# Mutations in a minibinder against a Rhodospirillaceae YdcF family protein

## Target and site

The target is a YdcF family protein from Rhodospirillaceae, and the sequence shown may be a single domain of it.

Target sequence: MAHVMRYLRNDESVMVIALGAAVRTDGSVSPAMRRRVALAARTVLAWPHARLVVSGGYGKRHPPGVPPEAHLMAELAREAGVPSDRLVLEAESGDTLGNARHALDLVAGADPMPGRIVVVTDAPHLRRALWCFRRVARGRGLTVTIDGLGAPITDHRARRSAQFWEILALLVYLPRLWRVRRVVTAPVPGHDDAGTAAVGPQDRHHRKDETPP

The site is mostly helical, and the binder is a 73-residue minibinder with three helices and an acidic tail.

Starting binder: ESIDDVFDDFLNFNPEEESFPEQTEFLISFFERLLDASKDDPDGFIFVVSLIPVIFSLYIYFFPFDDDDDDDD

A model of the two together, with the target as the first chain:
Amino acid sequence: MAHVMRYLRNDESVMVIALGAAVRTDGSVSPAMRRRVALAARTVLAWPHARLVVSGGYGKRHPPGVPPEAHLMAELAREAGVPSDRLVLEAESGDTLGNARHALDLVAGADPMPGRIVVVTDAPHLRRALWCFRRVARGRGLTVTIDGLGAPITDHRARRSAQFWEILALLVYLPRLWRVRRVVTAPVPGHDDAGTAAVGPQDRHHRKDETPP
Amino acid sequence: ESIDDVFDDFLNFNPEEESFPEQTEFLISFFERLLDASKDDPDGFIFVVSLIPVIFSLYIYFFPFDDDDDDDD
């Protein structure tokens, strides 16, 4: 369930970023593109101030003479009812890192700048897409909240691929998470060992007295 | 090449935009590059080497070779 969607206020500025998918060899819209745009459009239409960024240019196997992925996605979004004044095209990116870079440029330059973005792609790609977005945002010092929605996959072939790639991502991440997590998860800024050497949750109002509850 | 560079390329890879053989080639290249990038980190190197047979076994169980080959054509 989209927990984040349940907590959005109607006047909160949100950007939904739909990631591009390959087109068919004849240049027509692929099932992946339809799934992603349908989910993204539905999400944007639920919130009157949300804007939709459709992000994707020319993938590695993009047929010649076919418009960038973002142009096809924009057409789908308009057909789904997304108003043109809430639709932004990012047609330069050719890969997921490019999507993150270019879409976050649009986020940083938006007026108003959103406090939250929602990255939309197929569920198996979502974890990796969020990783790209969070790394780029962190490197630029952006304080935007980054959430994601994965389009469900009913196709057996696509679901098997999703399972494999998710397991691979988890297996590859484990040792990295061990190193990073042991250092990174300080719960409070400025709350460090130097400050806590004597604190020992000292119960500044209890332990010092040694008696009171 | 750093481990983070290899990982960024992994995060940047869109399997749905590539043919299945290209997905396979990417995966093999990813592990080769990760092994090379982790040569100076014995714990990371051993971990990556240990993962390869596990992932291969999982791949075989989740993607029966016969069905995928028939579909691949």

On the target, the site includes the hydrophobic side chains of Phe164, Trp165, Ile167, Leu168 and Val172, with basic residues such as Arg35, Lys60 and Arg61 around them. All structures and outcomes here are computational predictions, and none comes from an experiment. Each round mutates the incumbent, the best design up to that point, and is compared with it.

## Round 1: Q23W/V54L

Q23W/V54L is predicted to bind more weakly than the starting design. Binder Gln23, in helix 2, grazes target Ser161 and Trp165, while binder Val54, in helix 3, lightly touches target Leu171. Both replacements are larger and could cause crowding, but the variant has no reliable pose in which to check this. The starting design remains the incumbent.

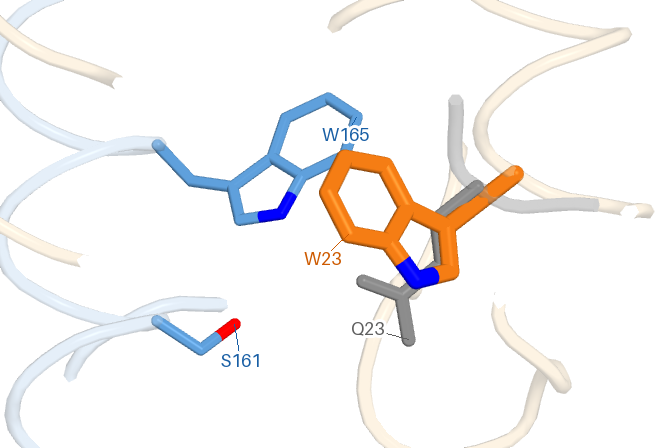
Q23W beside target Ser161 and Trp165, with the old side chain in gray, the new one in orange and target residues in blue. Here and below, any dashes link polar atoms that lie close in one sampled model; the text goes by what most predictions agree on, which may be fewer bonds.

## Round 2: D8W/L58K

D8W/L58K comes out behind in the prediction and is dropped. Binder Asp8, in helix 1, has no consistent partner, and binder Leu58, in helix 3, sits at the edge of target Ile167 and Leu171. A lysine charge may be poorly suited to those aliphatic neighbors. The variant cannot be placed with confidence, however, and the new tryptophan could also be responsible.

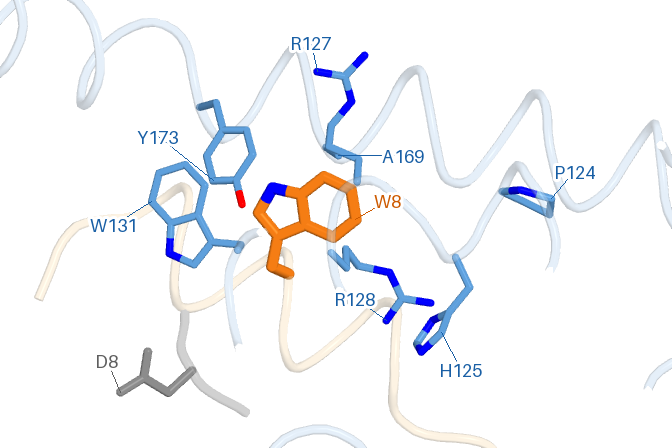
D8W with target residues including Arg127, Arg128, Trp131 and Tyr173.

## Round 3: F13L/S19A/Q23K/F62G

The combination F13L/S19A/Q23K/F62G is computed to be unfavorable, and the incumbent stands. Before mutation, the binder's loop residue Phe13 rests on target Trp165, and its helix 3 residue Phe62 lies against target Ile167. Binder Ser19 makes no stable contact, and Gln23 only slight ones. Removing both aromatic rings plausibly costs hydrophobic packing, although four simultaneous changes and an uncertain pose leave the cause open.

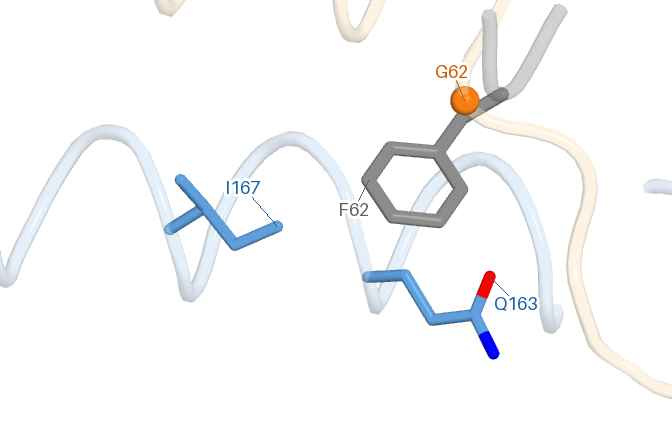
F62G near target Gln163 and Ile167.

## Round 4: Q23F/L34M

With Q23F/L34M, the binder is predicted to bind more weakly, so neither mutation is kept. Binder Leu34, in helix 2, has no regular contact with the target, and the variant yields no trustworthy pose. Tryptophan, lysine and phenylalanine have now each replaced Gln23 in a design that falls behind. This suggests that a neutral polar side chain suits the spot beside target Ser161 and Trp165, though no variant changes it alone.

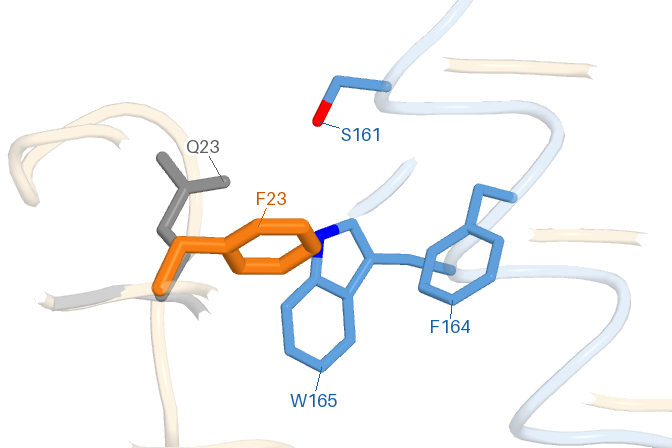
Q23F next to target Ser161, Phe164 and Trp165.

## Round 5: E17D

E17D leaves predicted binding essentially unchanged. The binder's loop residue Glu17 leans on target Ala22, which the shorter aspartate only just reaches. The charge is preserved, and the small loss of packing appears to cost little. The incumbent keeps its glutamate.

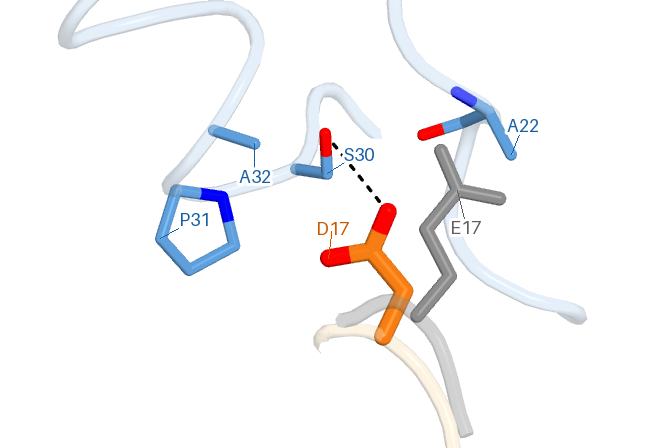
E17D with target Ala22, Ser30, Pro31 and Ala32.

## Round 6: E16D/F30V

E16D/F30V comes out level with the incumbent in the prediction and is not adopted. Binder Glu16, in the same loop, forms a salt bridge with target Arg36 while lying near the like charge of target Asp122. In a shifted pose, Asp16 pairs with Arg35 instead and remains close to Asp122, so an acid still finds an arginine. In binder helix 2, Val30 loses the contact that Phe30 makes with target Val172. Either both changes are minor or their effects offset each other.

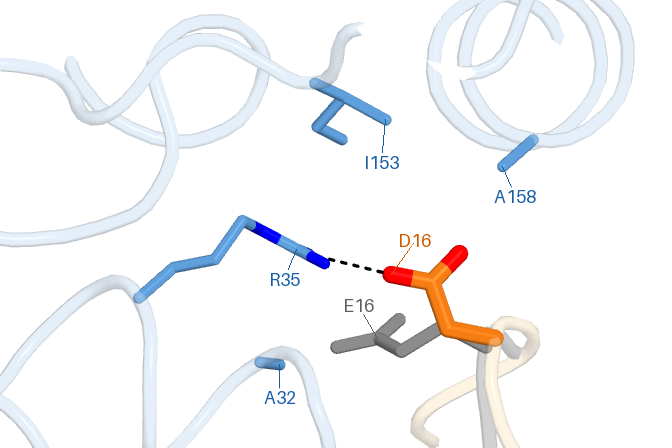
E16D near target Ala32, Arg35, Ile153 and Ala158.

## Round 7: G44Q

G44Q is predicted to bind more tightly. Binder Gly44, in helix 3, has no steady partner, whereas glutamine reaches far enough to brush target Leu177, Trp178 and Arg179. Binder Phe47, one turn along, also gains packing against Trp178. The benefit of this single mutation may come from extending the interface, from glutamine's greater helix propensity, or from both. The variant becomes the incumbent.

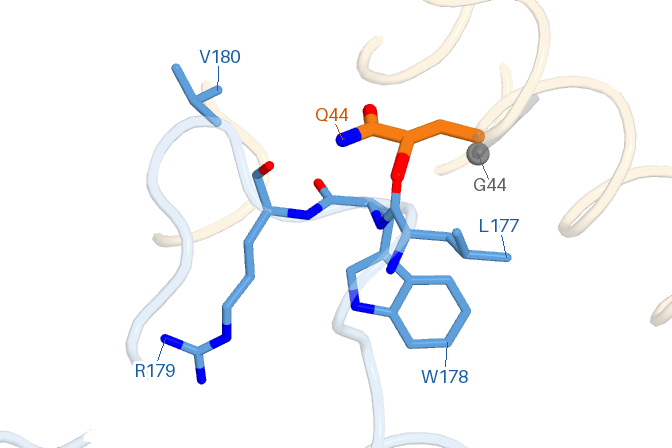
G44Q beside target Leu177, Trp178, Arg179 and Val180.

## Round 8: F10L/N12A/Y61A/D73N

F10L/N12A/Y61A/D73N is computed to be favorable, and all four mutations are carried forward. In binder helix 1, Leu10 covers the same target residues as Phe10, namely Trp165, Leu168, Ala169 and Val172, so this patch does not seem to require a ring. Binder Asn12 lies against target Asp95, while its replacement, alanine, skims target Lys60. Binder Ala61, in helix 3, keeps the backbone hydrogen bond that Tyr61 makes to target Arg160. The binder's terminal residue 73 has no persistent contact in either form.

Elsewhere, binder Phe30 gains target Leu168, and binder Phe47 loses target Trp178. The improvement cannot be assigned to any one mutation.

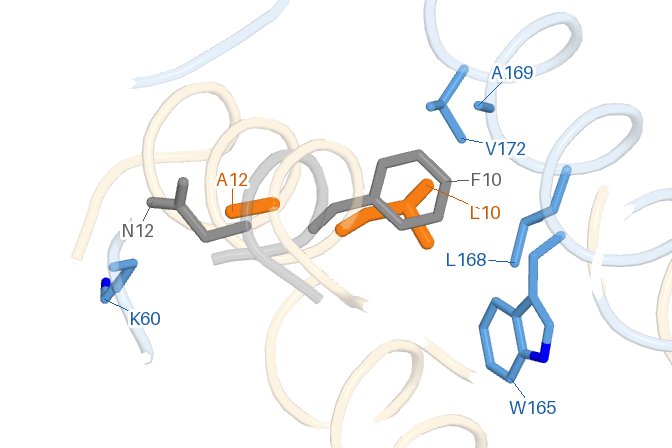
F10L and N12A with target Lys60, Trp165, Leu168, Ala169 and Val172.

## Round 9: F20L

F20L makes no appreciable difference to predicted binding. Neither phenylalanine nor leucine at this position in binder helix 2 engages the target consistently, which fits the neutral result. The incumbent retains Phe20.

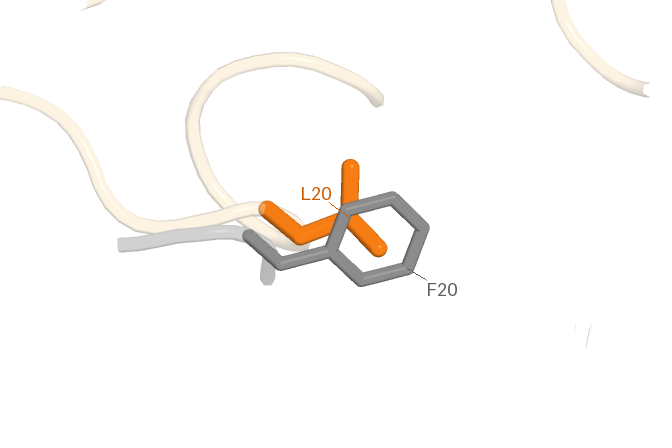
F20L, with no target residue close enough to be drawn.

## Round 10: D4Q/E17L

D4Q/E17L comes out ahead in the prediction and becomes the incumbent. Binder Asp4, in helix 1, gives up salt bridges with target Arg176 and Arg179, and the glutamine only grazes target Pro201 and Gln202. Binder Glu17, which by now rests on target Arg24, becomes a leucine that sits on target Ala22, a reasonable nonpolar match.

The pose also shifts. Binder Phe7 and Phe47 both gain target Trp178, and binder Ala12 settles against target Lys60. In exchange, Phe7 leaves target Arg176, Phe47 leaves target Pro175, and binder Phe30 leaves target Val172. The new packing may outweigh the lost salt bridges, which often contribute little when exposed to water, but the two mutations are not tested separately.

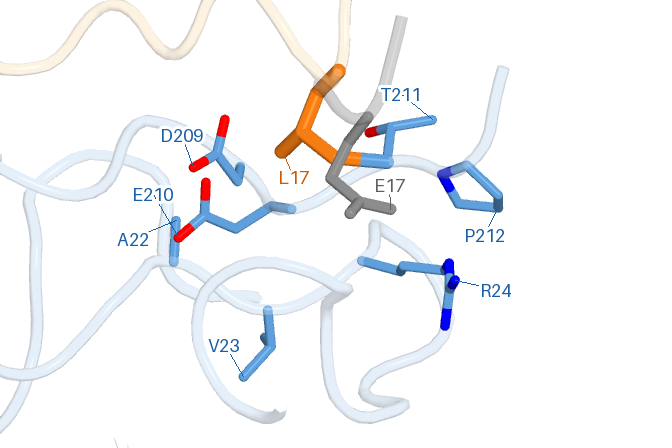
E17L with target residues including Ala22, Val23 and Arg24.

## Round 11: N14H/Q44N

N14H/Q44N is predicted to bind much more weakly and is discarded. In the incumbent, the binder's loop residue Asn14 lightly touches target Ala22, and binder Gln44 lies against target Trp178. Asparagine is shorter than glutamine and less suited to a helix, so it may undo the gain of round 7. With no reliable pose, a penalty from the bulkier histidine is also possible.

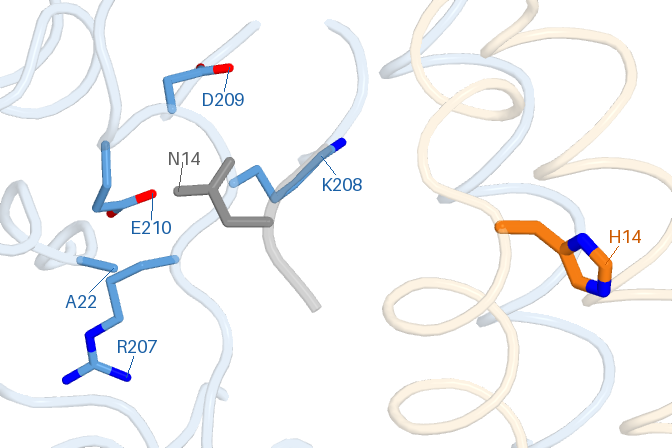
N14H near target Ala22, Arg207, Lys208, Asp209 and Glu210.

## Round 12: L10H/A12P/F13A/L58F

L10H/A12P/F13A/L58F falls far behind in the prediction, and the incumbent is unchanged. All four original binder residues contact the target: Leu10 meets Trp165, Leu168 and Ala169, Ala12 meets Lys60, Phe13 meets Trp165, and Leu58 meets Phe164. Histidine adds polarity to a hydrophobic patch, proline can distort helix 1, alanine removes a ring, and phenylalanine adds bulk. Any of these could contribute, and the variant's pose is too uncertain to distinguish them.

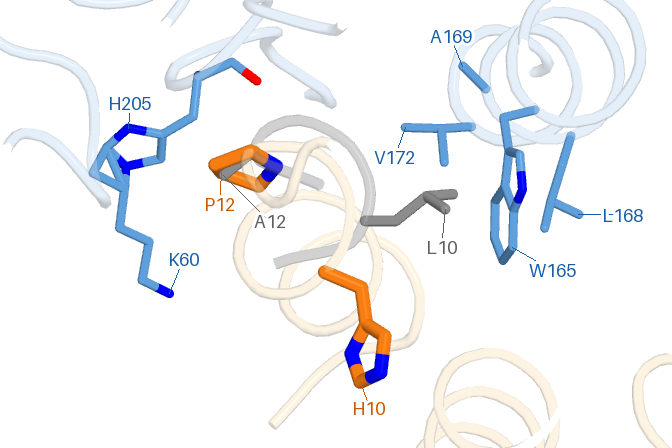
A12P and L10H with target residues including Lys60, Trp165, Leu168 and Val172.

## Round 13: F7Y

F7Y on its own is computed to be strongly unfavorable. Binder Phe7, in helix 1, packs against target Val172 and Trp178, while the tyrosine variant has no dependable pose. The only chemical difference is a hydroxyl group, which may lack either room or a hydrogen-bond partner in these nonpolar surroundings. Phe7 is retained.

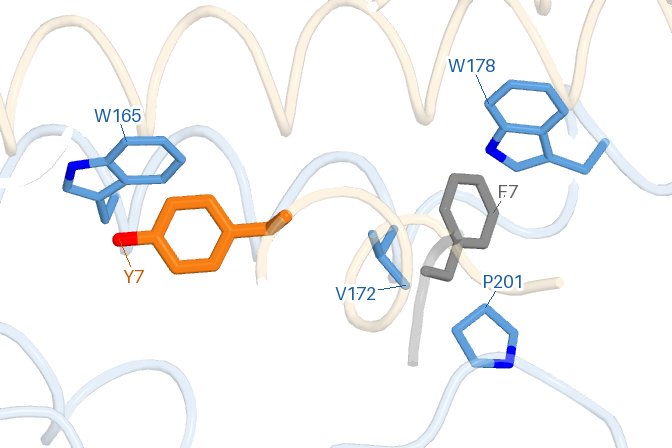
F7Y among target Trp165, Val172, Trp178 and Pro201.

## Round 14: E16V/D41E

For E16V/D41E, the prediction is much weaker binding, and the pair is set aside. In the incumbent, binder Glu16 rests on target Pro31 and forms a salt bridge with target Arg35, whereas the binder's loop residue Asp41 only brushes target Arg181. Valine cannot form that salt bridge, making it a likelier cause than the conservative change at position 41. The variant is not confidently placed, so this remains an inference.

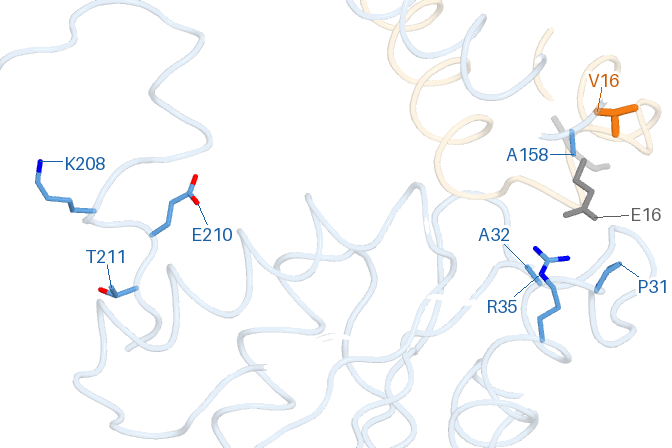
E16V with target residues including Pro31, Ala32, Arg35 and Ala158.

## Round 15: A12K/I55L

A12K/I55L comes out well behind the incumbent in the prediction and is not kept. Binder Lys12 still contacts target Lys60, as alanine does, but now brings a positive charge to it. In helix 3, binder Ile55 touches target Phe164 and Leu168, while leucine keeps only Leu168. The pose shifts, and binder Phe47 loses target Trp178. Charge repulsion and a poorer shape match are both plausible explanations.

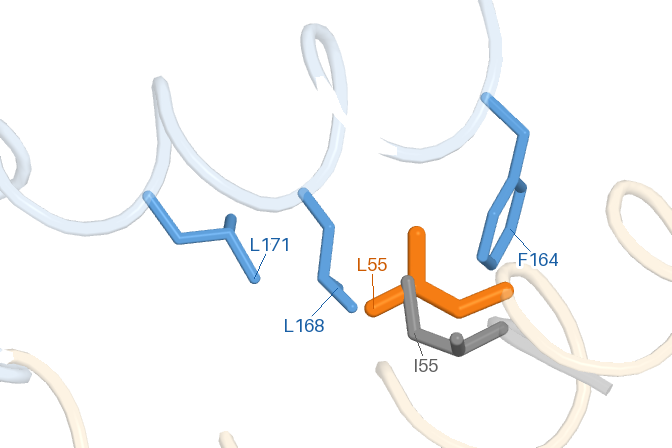
I55L beside target Phe164, Leu168 and Leu171.

## Round 16: E16R/D43N

E16R/D43N is predicted to bind far more weakly, leaving the incumbent in place. Binder Arg16 packs against target Ala32 and Ala162 and forms a salt bridge with target Asp122, but it also lies near Arg35, the glutamate's former partner. Binder Asn43, in helix 3, loses the faint contact of Asp43 with target Arg181. As the pose moves, binder Phe7 and Phe47 leave target Trp178, and binder Phe30 leaves target Leu168. Taken with the aspartate and valine variants, this suggests that position 16 prefers an acid, even when another salt bridge is available.

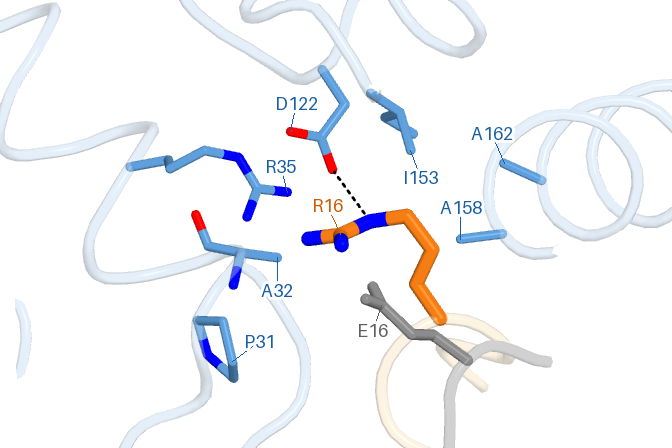
E16R with target residues including Ala32, Arg35, Asp122 and Ala162.

## Round 17: L10E/F63N

L10E/F63N is computed to be highly unfavorable and is dropped. Binder Glu10 keeps target Leu168 but loses the contacts that leucine makes with Trp165 and Ala169. The binder's loop residue Phe63 lies against target Ser161 and Phe164, whereas asparagine merely grazes Ser161. In the shifted pose, binder Phe7, Phe47 and Val48 all lose target Trp178, and binder Glu16 approaches the like charge of target Asp122. Both mutations put polar groups on a largely hydrophobic surface, which probably accounts for the loss.

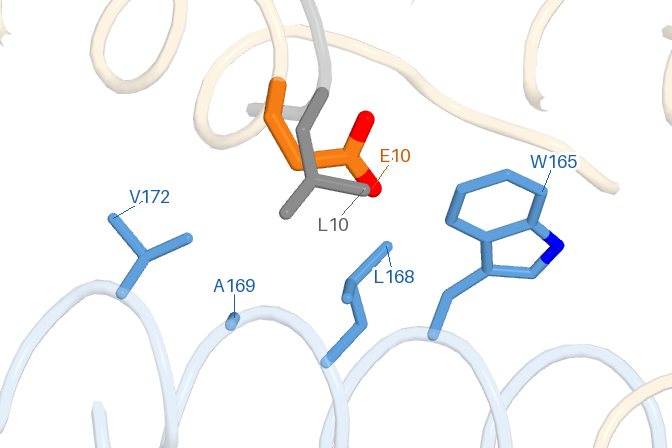
L10E facing target Trp165, Leu168, Ala169 and Val172.

## Round 18: Y59F/D69N

With Y59F/D69N, the binder is predicted to bind more tightly, and both mutations are kept. Binder position 59, in helix 3, packs against target Phe164 with or without its hydroxyl, and tail position 69 has no stable contact in either form. The pose shifts so that binder Leu10 gains target Val172 and binder Leu51 gains target Trp178, while binder Glu18 loses a salt bridge with target Arg61. A fully nonpolar ring may sit better beside Phe164, though a contribution from the tail's reduced charge cannot be excluded.

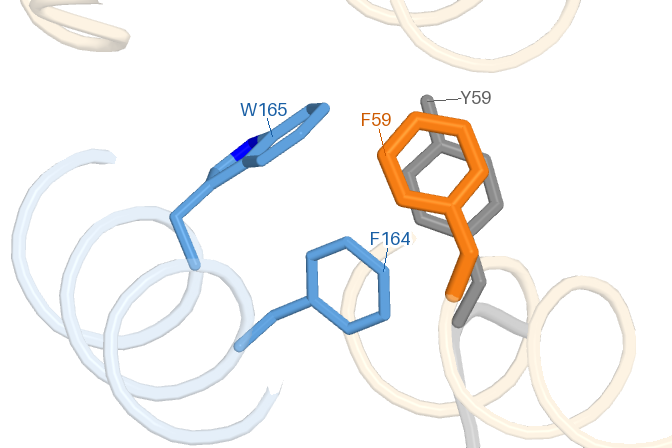
Y59F beside target Phe164 and Trp165.

## Final design

The round 18 variant is the best overall and carries D4Q/F10L/N12A/E17L/G44Q/Y59F/Y61A/D69N/D73N. It is predicted to bind far more tightly than the starting design, and its interface is modelled with confidence.

Final binder: ESIQDVFDDLLAFNPELESFPEQTEFLISFFERLLDASKDDPDQFIFVVSLIPVIFSLFIAFFPFDDDNDDDN

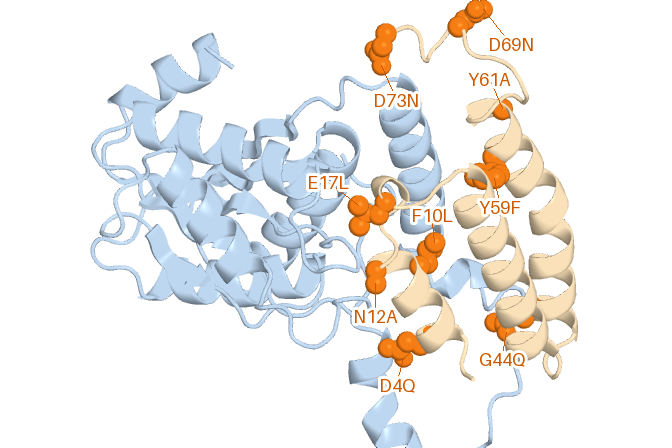
The whole final complex, with the target in pale blue, the binder in pale orange and side chains that differ from the start as orange spheres.

## What the predictions favor

The predictions favor broad hydrophobic coverage of the target from Phe164 to Trp178. Target Phe164 is covered by binder Leu27, Ile55, Leu58, Phe59 and Phe62, and target Trp165 by binder Leu10, Phe13, Pro15, Phe26 and Leu27. Target Trp178 is met by binder Phe7, Leu34, Phe47 and Leu51, with Gln44 hydrogen-bonding to its backbone. The clearest preferences, each isolated by a single mutation, are phenylalanine over tyrosine at binder position 7 and glutamine over glycine at position 44.

The remaining preferences rest on combined mutations and are less certain. They point to nonpolar side chains at binder positions 10 and 59, a small one at 12, and leucine at 17 beside target Ala22. They also favor an acid at 16 facing target Arg35, and glutamine at 23, which in the final model hydrogen-bonds to target Ser161 and Trp165. Binder position 61 bonds to target Arg160 through its backbone, so alanine suffices. The salt bridges of binder Asp4 and Glu18 appear dispensable.

The changes to avoid, on this computed evidence, are polar or charged groups on the hydrophobic face, removal of the rings at binder positions 13, 62 and 63, a shorter side chain at 44, and positive charge next to target Arg35 or Lys60.